User: The target is an archaeal AsnC/Lrp transcription regulator ligand binding domain-containing protein, and the binder is a nanobody.

Target sequence: MRRLELMELSGSVKAVLHLFVESGKLEDVCERLAKLPQTLDVYEVTGEYDIIAIIAVSSVEELRKFTSKVLPSVEGVKSSVTSVILHTHKRNGVETWE

Starting nanobody: QVQLVESGGGLVQAGGSLRLSCAASGSISHVSNRGWYRQAPGKQRELVAAITSDGETKYADSVKGRFTISRDNAKNTVYLQMNSLKPGDTAVYYCNLFQEVGNLTAMYWGQGTQVTVSS

Predicted complex (target, then binder):
């Protein structure tokens, strides 16, 4: 059983979003992301991306719906990369055990 | 990185036709989906049409029978043939492209092209 299948059975699939946004749209995109029910965290960052966000959904199918339907509805995004979180080793300063 | 450029928009009379093009350039690989979305003033962006890597197509109910999505993989280009245009089709049309490799999904947008349908 693949790690993604195990995550579905546990009822939690998490992902990291890296977003690059249109000039002048940073605040709007952050506000829109922060209001999404799937969003756990939204960060403005330095570097090659403008925003990093953490999302959680209940299944791989829900992740596909998020990336195909929800994320495209967010105005001001030039591009995004979604990386599935396979395992959390530490969160908020506390080591985690799946 | 992938860059998308839409073209083919413009002003057209109701009942007319337009063909939109979306050319992709850059590091193009493992394309899973190409799509067209539109956004009218004061409205949310909505999916108009999409085509998968397998060639499966999907259309919004409001455009079925009037719009056709197609692609030319040799040119990394997708098209939207828009027939029987109505004033309600007036919007900025955006293309997007998804790449999927393992557990990584990348999505890119074009800049948009304006379509205006006069009555």
């Amino acid at each position: 059983m693949r790690r993604l299948e195990l995550m579905e059975l546990s009822g939690s699939v998490k992902a990291v979003l890296h977003l690059f946004v249109e000039s002048g749209k940073l605040e709007d995109v952050c506000e829109r992301l922060a209001k999404l029910p799937q969003t756990l965290d939204v960060y403005e960052v330095t570097g090659e991306y403008d925003i990093i966000a953490i999302i959680a959904v209940s299944s791989v199918e829900e992740l596909r719906k998020f990336t195909s339907k929800v994320l495209p509805s967010v105005e001001g995004v030039k591009s995004s990369v979604t990386s599935v979180i396979l395992h959390t080793h530490k969160r908020n300063g506390v080591e985690t055990w799946e | 990185q992938v860059q998308l450029v839409e073209s083919g928009g413009g002003l057209v009379q109701a009942g007319g036709s337009l063909r939109l093009s979306c050319a992709a350039s850059g590091s193009i690989s493992h394309v899973s989906n190409r799509g067209w979305y539109r956004q009218a003033p004061g409205k949310q962006r909505e999916l108009v049409a999409a085509i998968t890597s397998d060639g499966e197509t999907k259309y919004a109910d409001s455009v079925k029978g009037r719009f056709t999505i197609s692609r030319d993989n040799a040119k990394n280009t997708v098209y939207l043939q828009m027939n029987s245009l109505k004033p309600g089709d007036t919007a900025v049309y955006y293309c997007n492209l998804f790449q999927e490799v393992g557990n990584l999904t990348a999505m890119y947008w074009g800049q948009g092209t304006q379509v205006t349908v006069s009555s």

How does this design sit on the target?

Advisor: All structures and binding changes here come from computation, not experiment. Numbering runs sequentially along each chain, with no antibody scheme.

The binder's CDR3 lies along a target strand. Binder Asn103, Thr105, Met107 and framework Trp109 form backbone hydrogen bonds with target Val84, Thr82, Ser80 and Lys78, respectively. On the neighbouring target helix, binder Phe98 rests against Thr67, Met107 against Leu71 and Pro72, and Tyr37 and Trp109 against Pro72. This design is our first baseline.

User: The first round is Met107→Asn in the binder. What happens?

Advisor: Predicted affinity decreases sharply. Methionine lies against target Leu71 and Pro72, whereas the asparagine variant cannot be placed reliably. A short, polar amide is probably a poor partner for that hydrophobic patch.

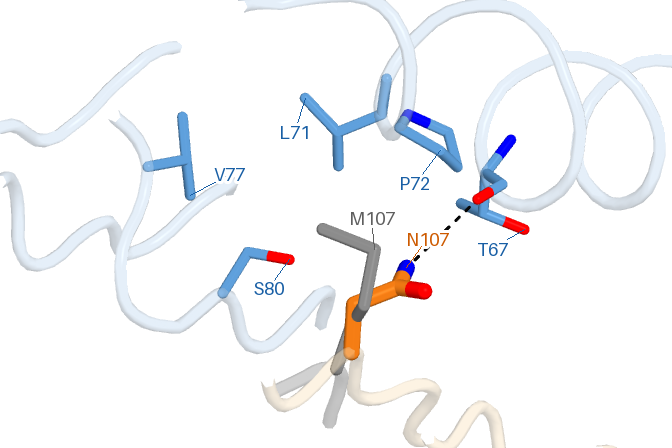
Met107→Asn near Leu71 and Pro72, with the old side chain gray, the new one orange and target residues blue. Only one of the repeated predictions is pictured each time, with dashes for its possible hydrogen bonds; a bond that most other predictions lack is treated as absent in the text.

User: What about Phe98→Gln?

Advisor: The modelled interaction gets much weaker. The ring leans on target Thr67, and without it no dependable binding arrangement emerges. Glutamine presumably cannot replace its broad nonpolar surface.

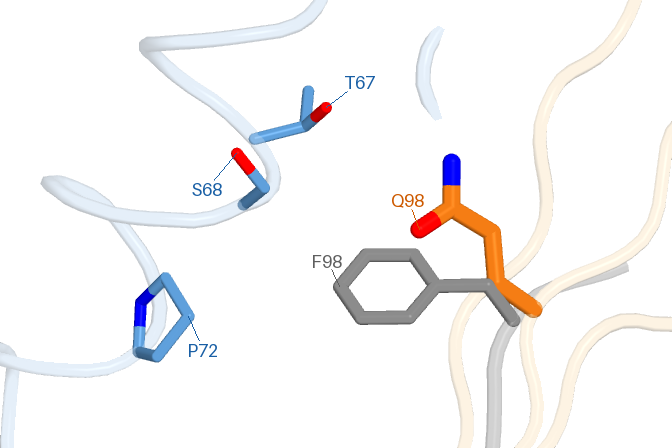
Phe98→Gln with target Thr67, Ser68 and Pro72.

User: And Thr105→Glu, where CDR3 pairs with the strand?

Advisor: This is predicted to impair binding severely, and the binder's position becomes uncertain. Threonine's contact is a backbone bond to target Thr82, which glutamate could also make, so threonine's preference for an extended strand may be what is missed.

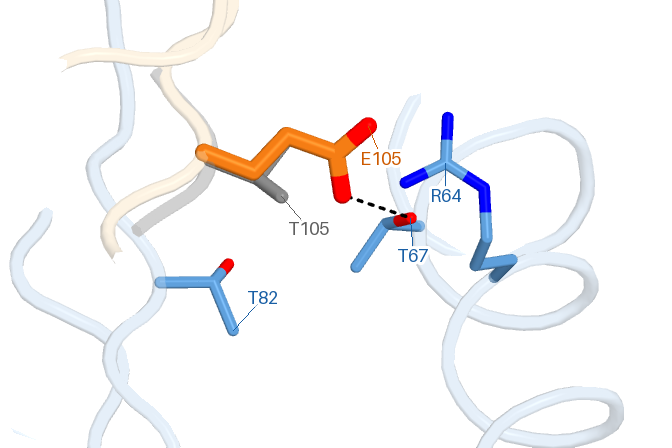
Thr105→Glu with target Arg64, Thr67 and Thr82.

User: Suppose the side chain goes altogether, with Thr105→Gly?

Advisor: That variant is predicted to bind far more weakly, with no trustworthy placement. Glycine's flexibility could loosen the backbone that pairs with target Thr82.

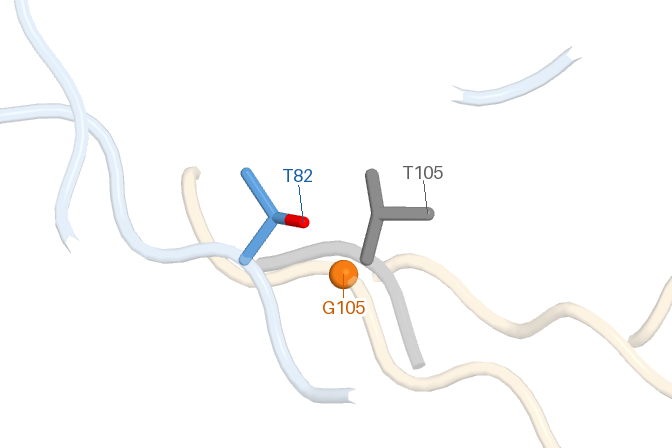
Thr105→Gly beside target Thr82.

User: How does Tyr108→Arg fare?

Advisor: It is predicted to diminish binding greatly. Tyrosine covers target Ser79, while the arginine variant has no reliable fit. Losing a flat ring and adding positive charge near target Lys78 might both contribute.

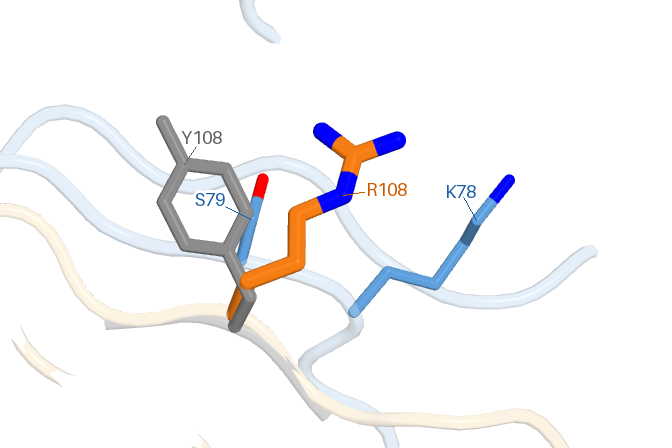
Tyr108→Arg with target Lys78 and Ser79.

User: What does Phe98→Ile do?

Advisor: Predicted affinity decreases, and the arrangement that sets the ring against target Thr67 becomes uncertain. Isoleucine is also nonpolar, which suggests that size or aromatic shape matters here.

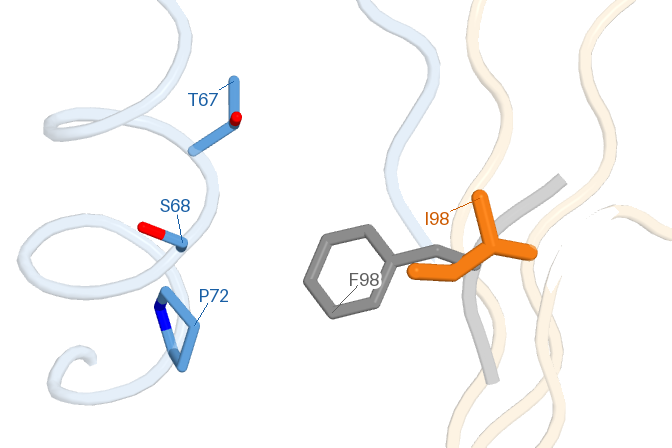
Phe98→Ile with target Thr67, Ser68 and Pro72.

User: And Leu104→Ile, also in CDR3?

Advisor: The modelled interaction gets much stronger, so this becomes the baseline. Leucine sits against target Val81, while isoleucine only grazes Val81, Thr82 and Ser83, so contacts don't explain the gain. Isoleucine branches at its beta carbon and suits strands, which may steady the paired backbone.

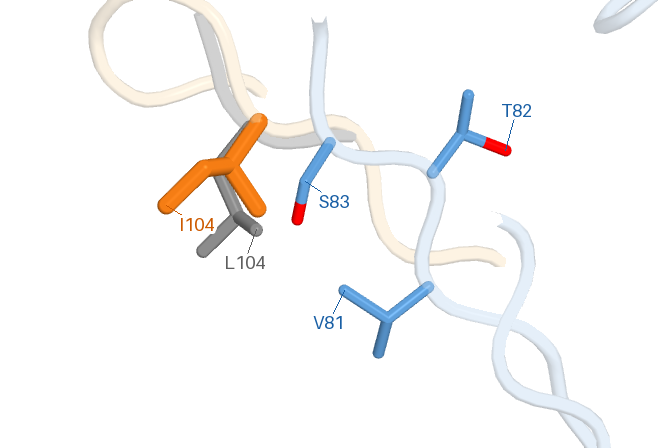
Leu104→Ile with target Val81, Thr82 and Ser83.

User: What comes of Lys58→Glu in CDR2?

Advisor: It is predicted to boost binding and joins Ile104 in the baseline. The lysine has no lasting contact, and in the starting design it lies near the equally positive target Lys69. Glutamate forms a salt bridge with that residue, the likely source of the gain. Binder Asn103 also settles against target Leu4.

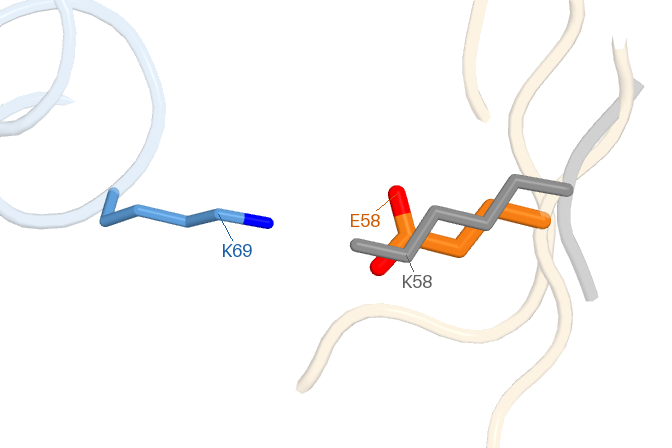
Lys58→Glu beside target Lys69.

User: On that baseline, what about Thr105→Met?

Advisor: The design is predicted to bind more weakly. Methionine keeps the backbone bond to target Thr82 and reaches Leu63, Arg64 and Thr67, while binder Phe98 gains contact with target Pro72. The added contacts apparently don't make up for losing threonine's strand-friendly shape.

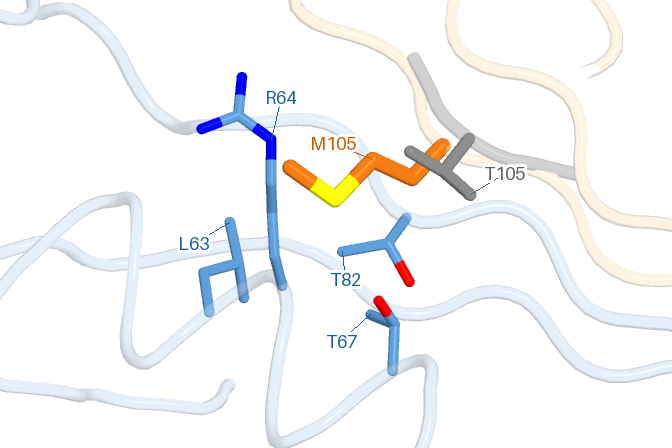
Thr105→Met with target Leu63, Arg64, Thr67 and Thr82.

User: And Thr105→Phe?

Advisor: Predicted affinity is essentially unchanged, so threonine stays. The ring touches the same target residues as methionine, plus Val60. The Thr82 bond persists, and binder Phe98 again meets target Pro72. This wider packing may just offset the loss of threonine.

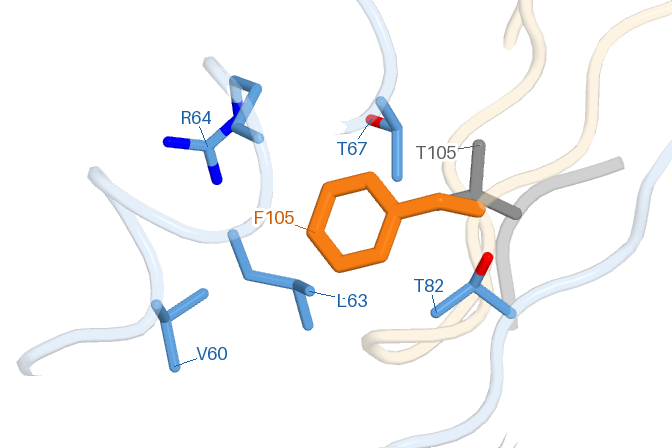
Thr105→Phe with target Val60, Leu63, Arg64, Thr67 and Thr82.

User: How does Phe98→Gln behave with Ile104 and Glu58 present?

Advisor: Predicted affinity again decreases steeply. Here phenylalanine only brushes target Thr67, Ser68 and Pro72, and glutamine brushes Thr67 alone. Binder Met107 also loses its contact with target Leu71, so the ring may help hold that methionine in place.

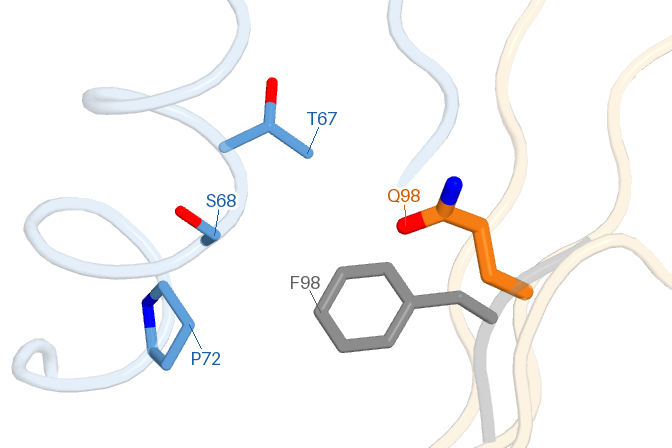
Phe98→Gln with target Thr67, Ser68 and Pro72.

User: What does this round's Asn103→Lys do?

Advisor: It is predicted to impair binding. Asparagine nestles against target Leu4 and Val84. Lysine keeps the backbone bond to Val84 but trades that packing for contact with Leu86. A charged side chain probably suits these nonpolar neighbours poorly.

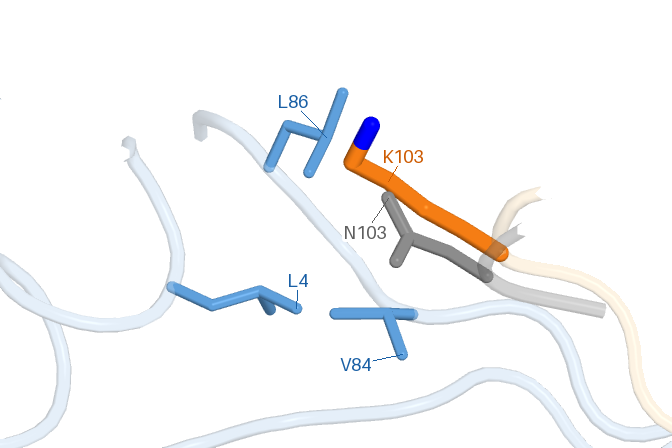
Asn103→Lys with target Leu4, Val84 and Leu86.

User: What about Thr105→Leu?

Advisor: The modelled interaction gets far weaker, although leucine retains the bond to target Thr82 and adds contact with Leu63 and Thr67. It lacks both threonine's beta branch and phenylalanine's reach, but the contacts don't account for so large a drop.

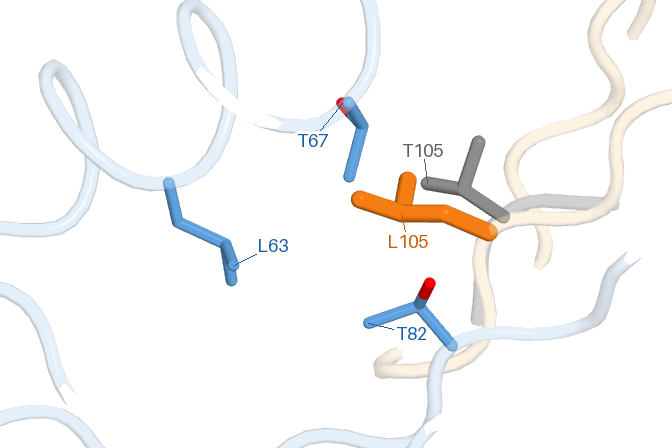
Thr105→Leu with target Leu63, Thr67 and Thr82.

User: And the replacement Met107→Thr?

Advisor: This is predicted to diminish binding greatly, leaving no clear binding mode. Like asparagine, threonine is probably too short and polar to cover target Leu71 and Pro72 as methionine does.

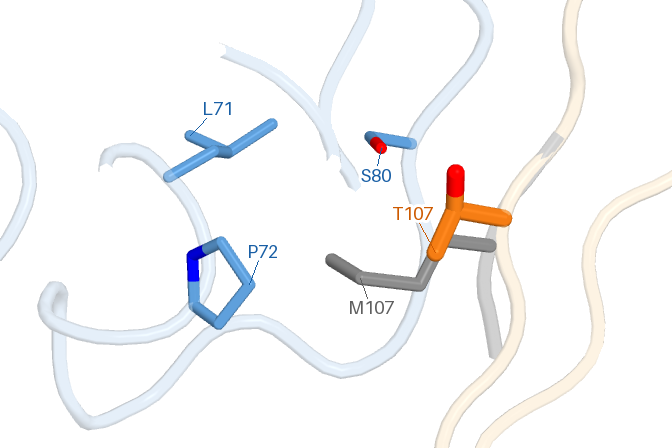
Met107→Thr with target Leu71, Pro72 and Ser80.

User: How does Thr105→Glu fare on the current baseline?

Advisor: It is again predicted to bind much more weakly. Glutamate keeps the backbone bond to target Thr82 and adds a hydrogen bond to Thr67. That evidently isn't enough, perhaps because it gives up threonine's shape and puts a charge in a partly nonpolar space.

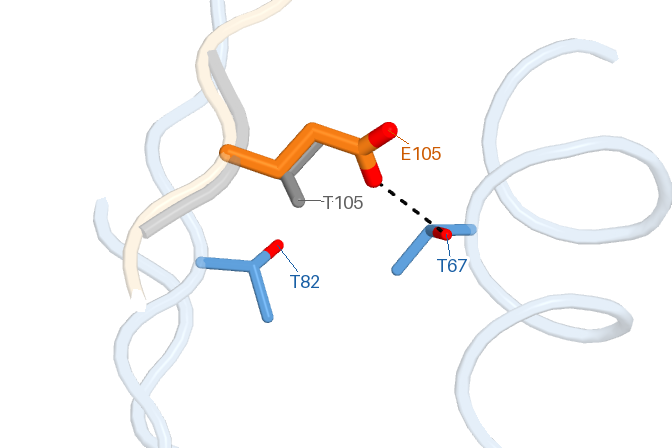
Thr105→Glu with target Thr67 and Thr82.

User: What happens with Asn103→Leu?

Advisor: Predicted affinity increases, and Leu103 enters the baseline. Leucine keeps asparagine's packing against target Leu4 and Val84, though the backbone bond to Val84 no longer appears. A better hydrophobic match seems to outweigh that loss.

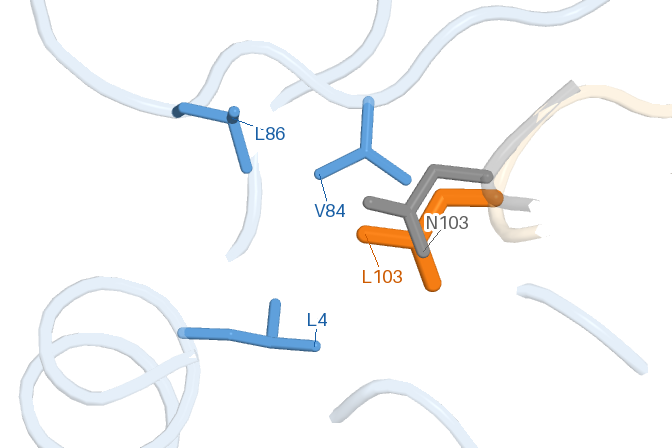
Asn103→Leu with target Leu4, Val84 and Leu86.

User: And Phe98→Asn?

Advisor: The modelled interaction gets weaker, so phenylalanine stays. Asparagine keeps none of the ring's light contacts with target Thr67, Ser68 and Pro72. Binder Gln39 gains packing against target Glu75, but binder Met107 again parts from target Leu71, consistent with a supporting role for the ring.

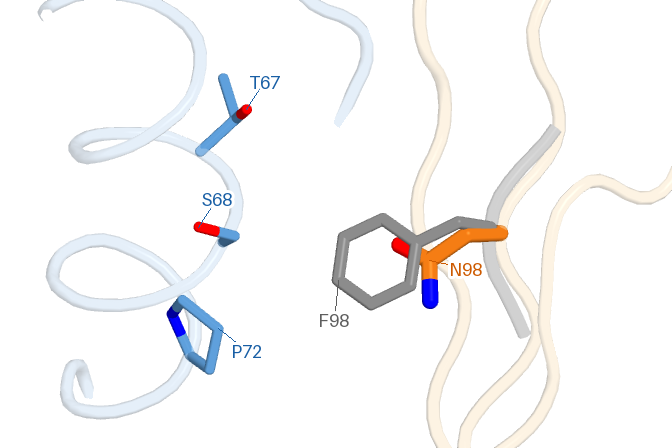
Phe98→Asn with target Thr67, Ser68 and Pro72.

User: Which design comes out best overall?

Advisor: The one carrying Lys58→Glu, Asn103→Leu and Leu104→Ile. It is predicted to bind far more tightly than the start, and its interface is modelled with confidence.

Final nanobody: QVQLVESGGGLVQAGGSLRLSCAASGSISHVSNRGWYRQAPGKQRELVAAITSDGETEYADSVKGRFTISRDNAKNTVYLQMNSLKPGDTAVYYCNLFQEVGLITAMYWGQGTQVTVSS

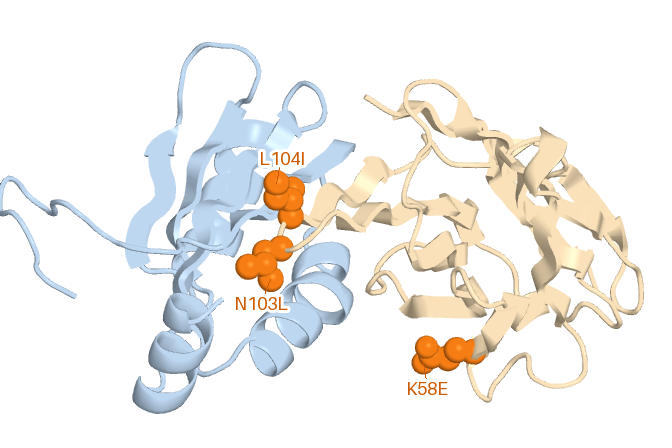
The whole final complex, with the target pale blue, the binder pale orange and side chains that differ from the start as orange spheres.

User: So what does this target want from a binder?

Advisor: The predictions favor an extended CDR3 paired with the target's strand, through backbone bonds from binder Thr105, Met107 and Trp109 to target Thr82, Ser80 and Lys78. Beta-branched residues suit this stretch, with isoleucine at binder position 104 and threonine at 105, where only phenylalanine does about as well.

They also favor nonpolar cover: binder Leu103 against target Leu4 and Val84, Met107 against Leu71 and Pro72, and Tyr108 over Ser79. Binder Phe98 appears to support Met107.

Charge should complement the target, as binder Glu58 does with target Lys69. In the final model, binder Glu100 also forms a salt bridge with target Arg64, Gln39 hydrogen-bonds to Glu75, and Tyr37 and Trp109 rest on Pro72, though no round tests these binder residues.

The binder changes the predictions disfavor are short polar residues at 107, loss of the ring at 98, lysine at 103, arginine at 108, and glycine, glutamate, leucine or methionine at 105, even where they add contacts.